Shaping a nanobody against a phage tail assembly protein

The target is a phage tail assembly protein from Enterobacterales, possibly a single domain of it: MQFTETGTLAYGVQHNGVIHRDFEIRLQTVGDEIEVVAEVGSDIVDANFTVHLLARTLLRLGSIPAEEITPELLKDNLIYEDYTALLKAGRGAKKKLMDMKNGSETTDSTASSSASSDSLKPTSDA

Our starting nanobody has this sequence: QVQLQESGGGLVQAGGSLRLSCAASGNTYGLNIMGWYRQAPGKEREFVAAILLAGFTKYADSVKGRFTISRDNAKNTVYLQMNSLKPEDTAVYYCASDARLYWGQGTQVTVSS

The two are predicted to dock like this:
Amino acid sequence: MQFTETGTLAYGVQHNGVIHRDFEIRLQTVGDEIEVVAEVGSDIVDANFTVHLLARTLLRLGSIPAEEITPELLKDNLIYEDYTALLKAGRGAKKKLMDMKNGSETTDSTASSSASSDSLKPTSDA
Amino acid sequence: QVQLQESGGGLVQAGGSLRLSCAASGNTYGLNIMGWYRQAPGKEREFVAAILLAGFTKYADSVKGRFTISRDNAKNTVYLQMNSLKPEDTAVYYCASDARLYWGQGTQVTVSS
Repeated sequence: MQFTETGTLAYGVQHNGVIHRDFEIRLQTVGDEIEVVAEVGSDIVDANFTVHLLARTLLRLGSIPAEEITPELLKDNLIYEDYTALLKAGRGAKKKLMDMKNGSETTDSTASSSASSDSLKPTSDA
Repeated sequence: QVQLQESGGGLVQAGGSLRLSCAASGNTYGLNIMGWYRQAPGKEREFVAAILLAGFTKYADSVKGRFTISRDNAKNTVYLQMNSLKPEDTAVYYCASDARLYWGQGTQVTVSS
């Protein structure tokens, strides 16, 4: 199962004359970093590196065909505010995974267990 | 929404060592790249070291072989071990995260001769 975060870019990305704003981004993995290092080298502080990571994790951007959501498209069309929105959205996907593992929407509502958690809201915590 | 707090700075003699820590709090999920920058008086802030989630690192040429960056992902903390310190390393050291979206307030390192 793959956890994702969705959202809407403030300005959007132009592709073939159309502005695309709706996105879905998945959780970044260690494998993504390994593959990007293999592809563009280990200058990990270069914005080009980060954009390659975004291109791998951005599952959907409007109606742009998935294979055309490329590092070049993003470098040419993504303005800084939207770039930061995508970076923040990846954290949302991880938060959903953590919330799912804690069972925040299902089980374990024995009310007292709220005191034993190591995170999260009043009923659990990290 | 992420807070970064540096610690471990101070005064040290040339040739000595210090270990800086940067603890992240708040919405820390997805902190994929963390790093250290420094700024000496009257100079521009410059890159020192960075580390990815998978452990890949990059260092400025001026610190290679003397400084080591590491991270403890369970604690959302990044460390900078600084050995063989020189007066030229004197600066305020800043922690940065996620392509420099988030910055700490800095910790002073002073290396006396």

The site we will look at is mostly helical, with some strand and loop, and mixes hydrophobic and charged side chains. Residues are numbered sequentially along each chain, not by an antibody scheme. All structures and binding changes here are computed, with none measured in the lab. Each step makes replacements in the reference, the best nanobody so far.

We begin with Tyr29 to Asp in the binding loop CDR1, plus Ala50 to Tyr and Thr57 to Ile in CDR2. Together they are predicted to diminish binding. Neither this variant nor the start can be placed reliably on the target, so contacts offer no explanation.

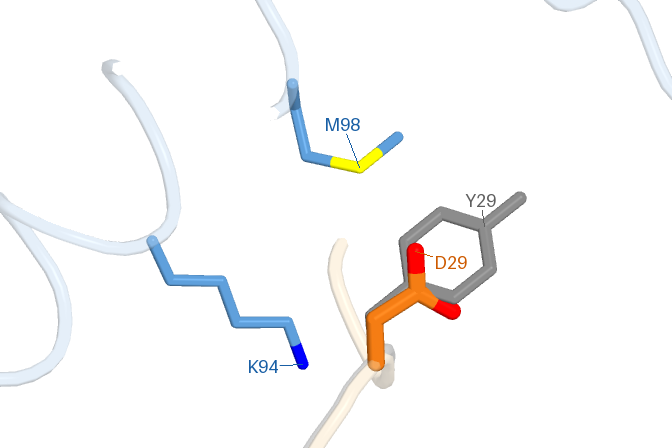
Tyr29 to Asp, overlaid near target Lys94 and Met98, with the old side chain gray, the new one orange and target residues blue. Here and below, any dashes link polar atoms that lie close in one sampled model; the text follows the consensus of the predictions, so the two can differ.

Next, Ile51 to Phe and Ala54 to Lys, both in CDR2, are also predicted to diminish binding. The placement is still too uncertain to say why, and the start remains the reference.

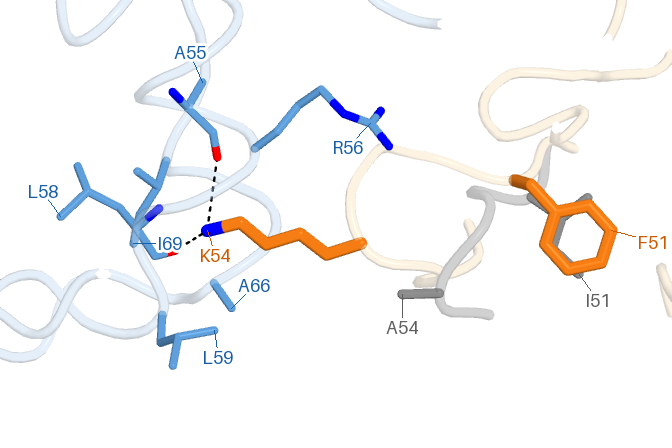
Ala54 to Lys and Ile51 to Phe, overlaid near target Arg56, Leu58 and Leu59.

Leu31 to Gln in CDR1 and Leu52 to Thr in CDR2 are predicted to boost binding. A credible pose now appears: Gln31 rests against target Gln28, while Thr52 hydrogen-bonds to target Glu33 and touches target Ile44 and Phe49. Threonine's hydroxyl and methyl groups seem suited to this mixed patch, though we cannot credit either replacement alone. Both are carried forward.

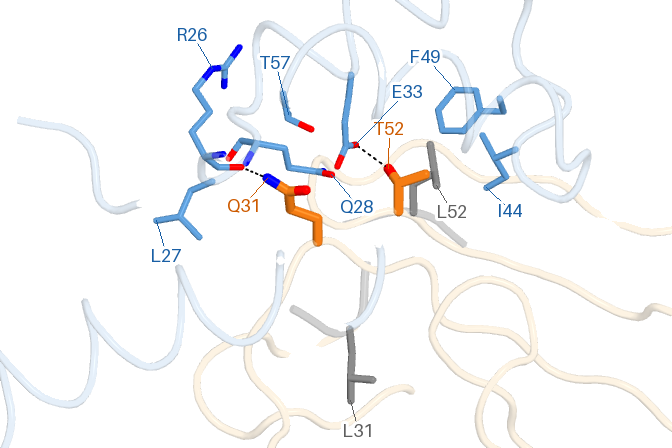
Leu52 to Thr and Leu31 to Gln, with target Gln28, Glu33, Ile44 and Phe49.

Against this new reference, Tyr29 to Glu, Gly30 to Asp and Ala54 to Gly diminish predicted binding. Tyr29 lay along target Lys94, Lys95 and Met98, and Ala54 against target Val30 and Glu33. Acids near lysines might look attractive, but the pose becomes uncertain, perhaps because packing is lost.

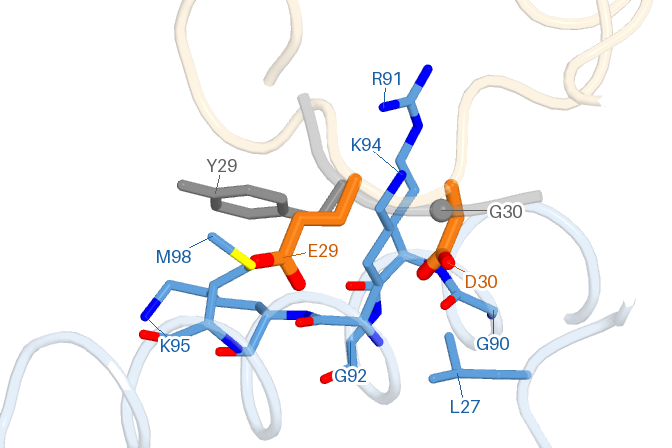
Tyr29 to Glu and Gly30 to Asp on the earlier pose, near target Arg91, Lys94 and Lys95.

With Tyr29 to Asn and, in CDR3, Asp98 to Ser, predicted binding is about unchanged. Asn29 keeps only the contact with target Lys94. Ser98 loses the aspartate's salt bridge to target Arg91, merely grazing it and nearby Leu87. The lost contacts appear dispensable here, and the reference stays.

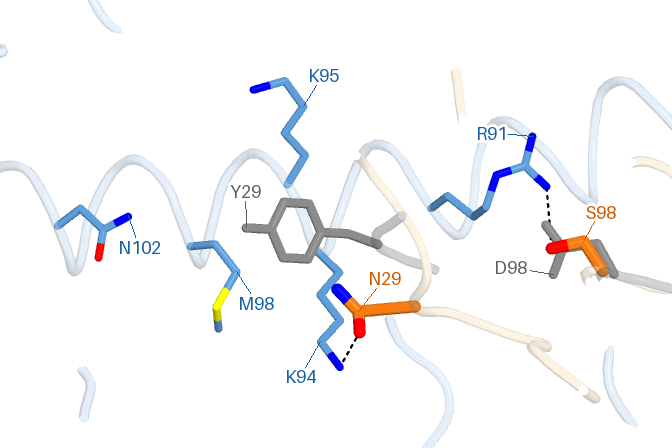
Tyr29 to Asn and Asp98 to Ser, with target Arg91, Lys94 and Met98.

Now take Gly30 to Ser, Ala50 to Glu and, in CDR3, Tyr102 to Lys. This step is predicted to diminish binding sharply, and leaves no dependable pose. Ala50 sat against target Ile44, and Tyr102 against target Arg91. An acid beside a hydrophobic residue, or a lysine beside an arginine, could each be costly.

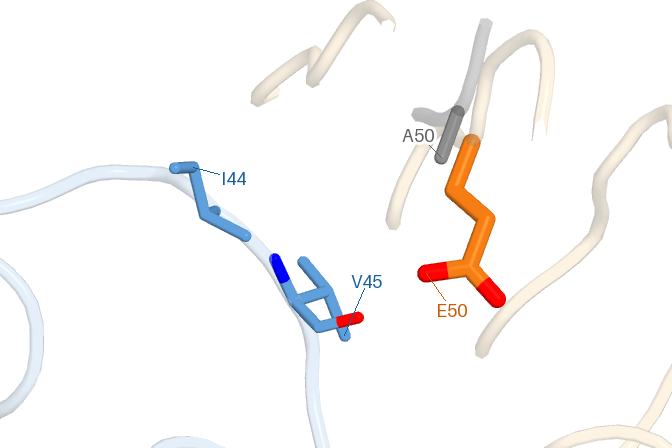
Ala50 to Glu, beside target Ile44 and Val45.

Thr52 to His, with Ser97 to Phe in CDR3, also greatly diminishes predicted binding. The variant's placement is unclear, but histidine may not fit where threonine met target Glu33, Ile44 and Phe49. Ser97 had no lasting target contact, so any harm there may come through loop shape.

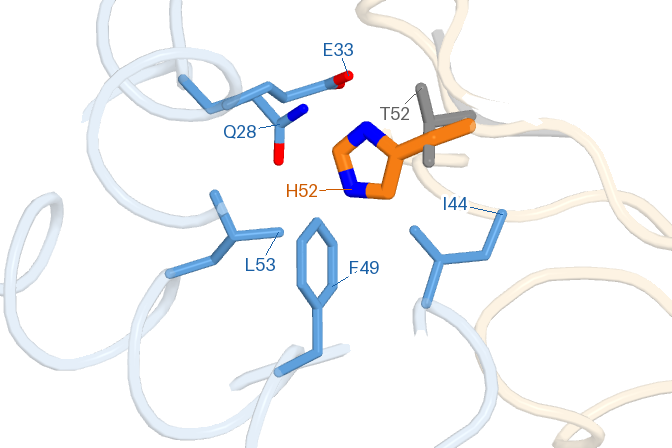
Thr52 to His on the earlier pose, among target Glu33, Ile44 and Phe49.

On its own, Asn32 to Phe in CDR1 leaves predicted binding much the same. The asparagine made no consistent contact, whereas the ring meets target Gln28 in a shifted pose. That brings no clear benefit, and the replacement is not kept.

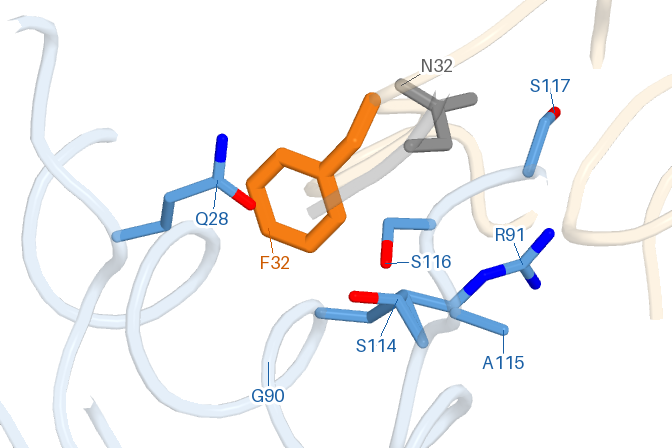
Asn32 to Phe, with target Gln28, Gly90 and Arg91.

Ile33 to Phe in CDR1, with Phe56 to His and Thr57 to Tyr in CDR2, is predicted to diminish binding. Ile33 touched target Ile44 and Phe49, Phe56 covered target Glu33, Ile34 and Val37, and Thr57 brushed target Ile44. Added bulk and polarity may disturb this largely hydrophobic fit, though no trustworthy pose shows it.

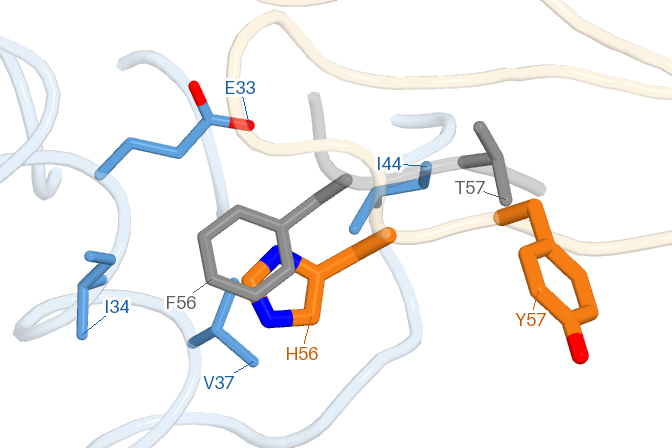
Phe56 to His and Thr57 to Tyr, with target Glu33, Ile34, Val37 and Ile44.

Combining Gly30 to Arg, Ala54 to Phe and Ser97 to Lys diminishes predicted binding severely. The pose is unresolved, so we reason from the reference. Arg30 would bring positive charge near target Arg91 and Lys94, and Phe54 might crowd target Val30 and Glu33.

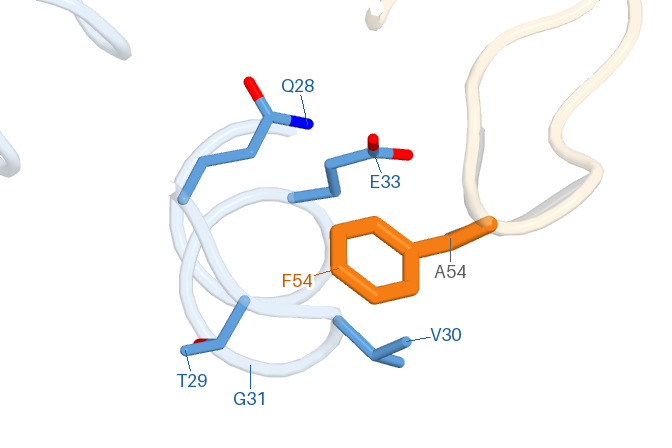
Ala54 to Phe on the earlier pose, near target Val30 and Glu33.

Ala54 to Val, alone, is predicted to diminish binding. Alanine nestled against target Val30 and Glu33, its backbone hydrogen-bonding to the latter, and with valine no reliable pose remains. A methyl group may be just the size this spot accepts, which also fits the losing combinations containing glycine, lysine or phenylalanine.

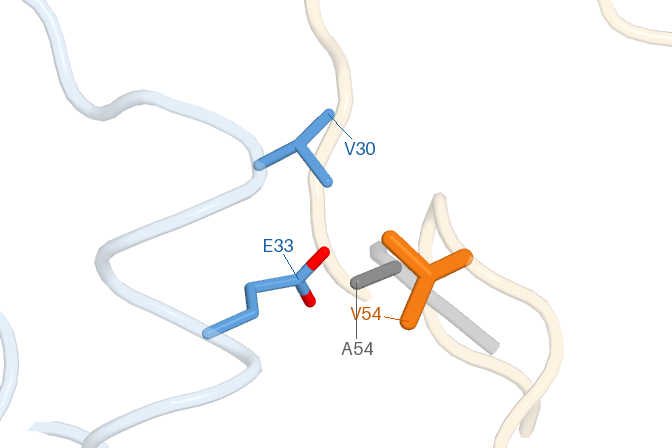
Ala54 to Val, beside target Val30 and Glu33.

Within CDR1, Tyr29 to Phe, Asn32 to Phe and Ile33 to Pro are predicted to boost binding greatly. The pose shifts, and Phe32 settles among target Thr50, Leu53, Leu54 and Leu87. Pro33 keeps the contact with target Phe49 but leaves Ile44, while Phe29 trades the tyrosine's packing for a backbone hydrogen bond to target Lys94. Elsewhere, nanobody Gln31 gains hydrogen bonds to target Gln28, and nanobody Val2 takes over from Tyr102 against target Arg91.

Recall that Phe32 alone made little difference. Proline restricts the backbone and may steer the ring toward the leucines, but its role is not isolated. All three replacements enter the reference.

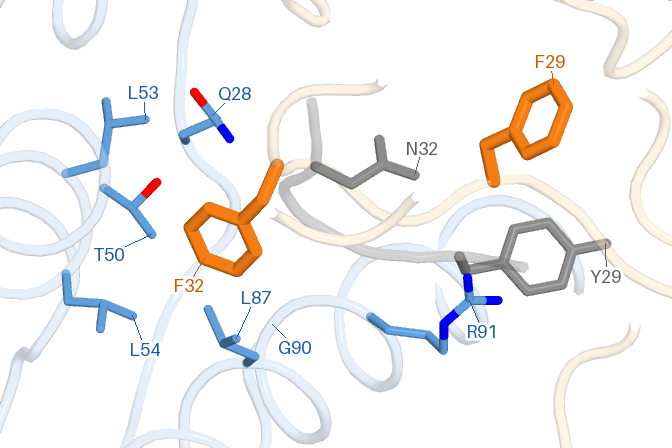
Asn32 to Phe and Tyr29 to Phe, overlaid near target Thr50, Leu53, Leu54 and Leu87.

Phe32 to Trp is predicted to boost binding further. The larger ring retains target Leu53, Leu54 and Leu87, leaves Thr50 and reaches Ile25 and Gly90. It also hydrogen-bonds to the backbone of target Leu87, which phenylalanine's side chain cannot do. Nanobody Gln31 adds hydrogen bonds to target Gln28 and the Gly90 backbone. Fuller packing with a polar anchor probably explains the gain, and Trp32 is kept.

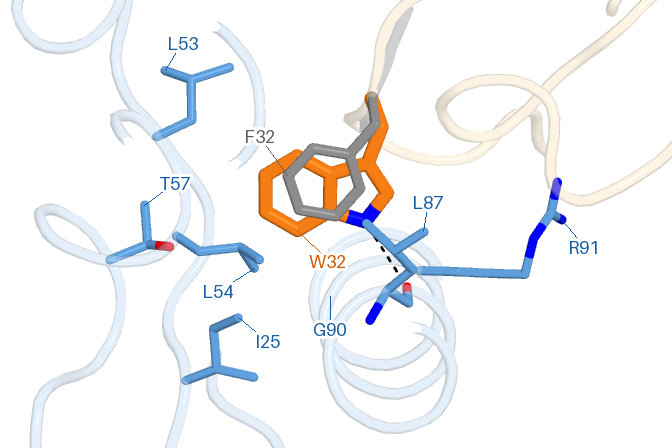
Phe32 to Trp, among target Ile25, Leu53, Leu54, Leu87 and Gly90.

Asn27 to Leu in CDR1 and Arg100 to Pro in CDR3 strongly diminish predicted binding. As the pose shifts, the previously unengaged position 27 reaches target Lys95, and nanobody Trp32 picks up target Thr50. Pro100, however, loses the arginine's hydrogen bond to the backbone of target Val45. That loss, or a distorted CDR3, may outweigh the new packing.

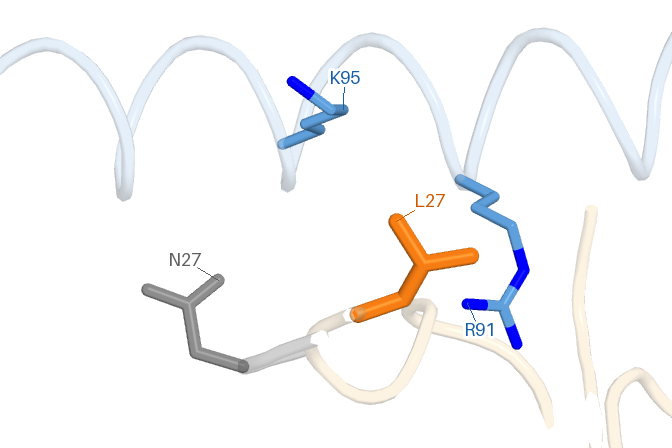
Asn27 to Leu, overlaid near target Arg91 and Lys95.

Trp32 to Phe with Phe56 to Arg is predicted to diminish binding steeply, and the pose becomes uncertain. The first replacement undoes the tryptophan's gain. The second puts a charge where a ring covered target Ile34 and Val37, plausibly adding to the cost despite the neighboring Glu33.

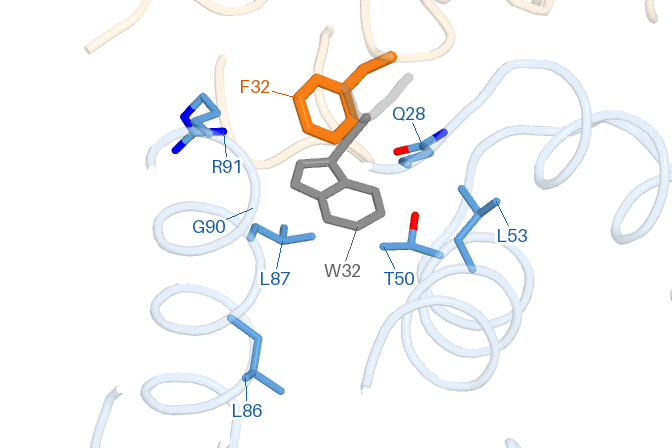
Trp32 to Phe, with target Thr50, Leu53 and Leu87.

For Gly30 to Glu with Phe56 to Tyr, predicted binding is again greatly diminished. Glu30 forms a salt bridge with target Arg91, which glycine only skimmed, and nanobody Phe29 gains packing against target Lys94. Yet nanobody Thr28 loses its backbone hydrogen bond to that arginine, and Gln31 loses its bond to the target's Arg26 backbone and its packing against Gly90. Tyr56 no longer reaches target Ile34. These losses apparently outweigh the salt bridge, though either replacement could be responsible.

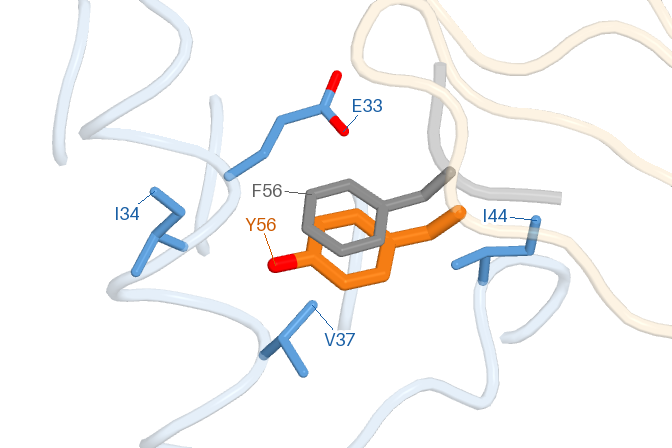
Phe56 to Tyr, with target Glu33, Ile34, Val37 and Ile44.

The best design overall carries Phe29, Gln31, Trp32, Pro33 and Thr52, and is predicted to bind far better than the start, with a confidently modelled interface: QVQLQESGGGLVQAGGSLRLSCAASGNTFGQWPMGWYRQAPGKEREFVAAITLAGFTKYADSVKGRFTISRDNAKNTVYLQMNSLKPEDTAVYYCASDARLYWGQGTQVTVSS

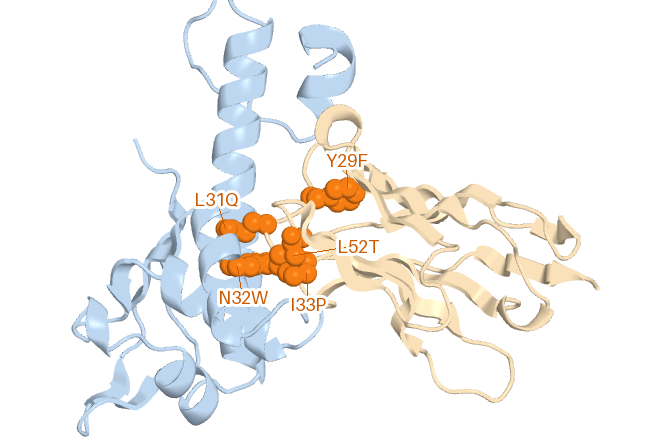
The final complex, with the target pale blue, the nanobody pale orange and side chains that differ from the start as orange spheres.

So what does this target want? The predictions favor a large aromatic at nanobody position 32, preferably tryptophan, seated among target Leu53, Leu54 and Leu87 in a loop that also carries Phe29 and Pro33. They favor glutamine at 31, hydrogen-bonding around target Gln28, and a small polar threonine at 52, spanning target Glu33, Ile44 and Phe49. Alanine at 54, phenylalanine at 56 over target Ile34 and Val37, and arginine at 100 reaching the target backbone complete the picture.

The predictions argue against enlarging Ala54. More tentatively, since these replacements came in combinations, they disfavor replacing Gly30, adding charge at 50 or 56, adding bulk at 52 or 97, and placing proline at 100. On this surface, they reward close packing and well-placed hydrogen bonds more consistently than added charge pairs.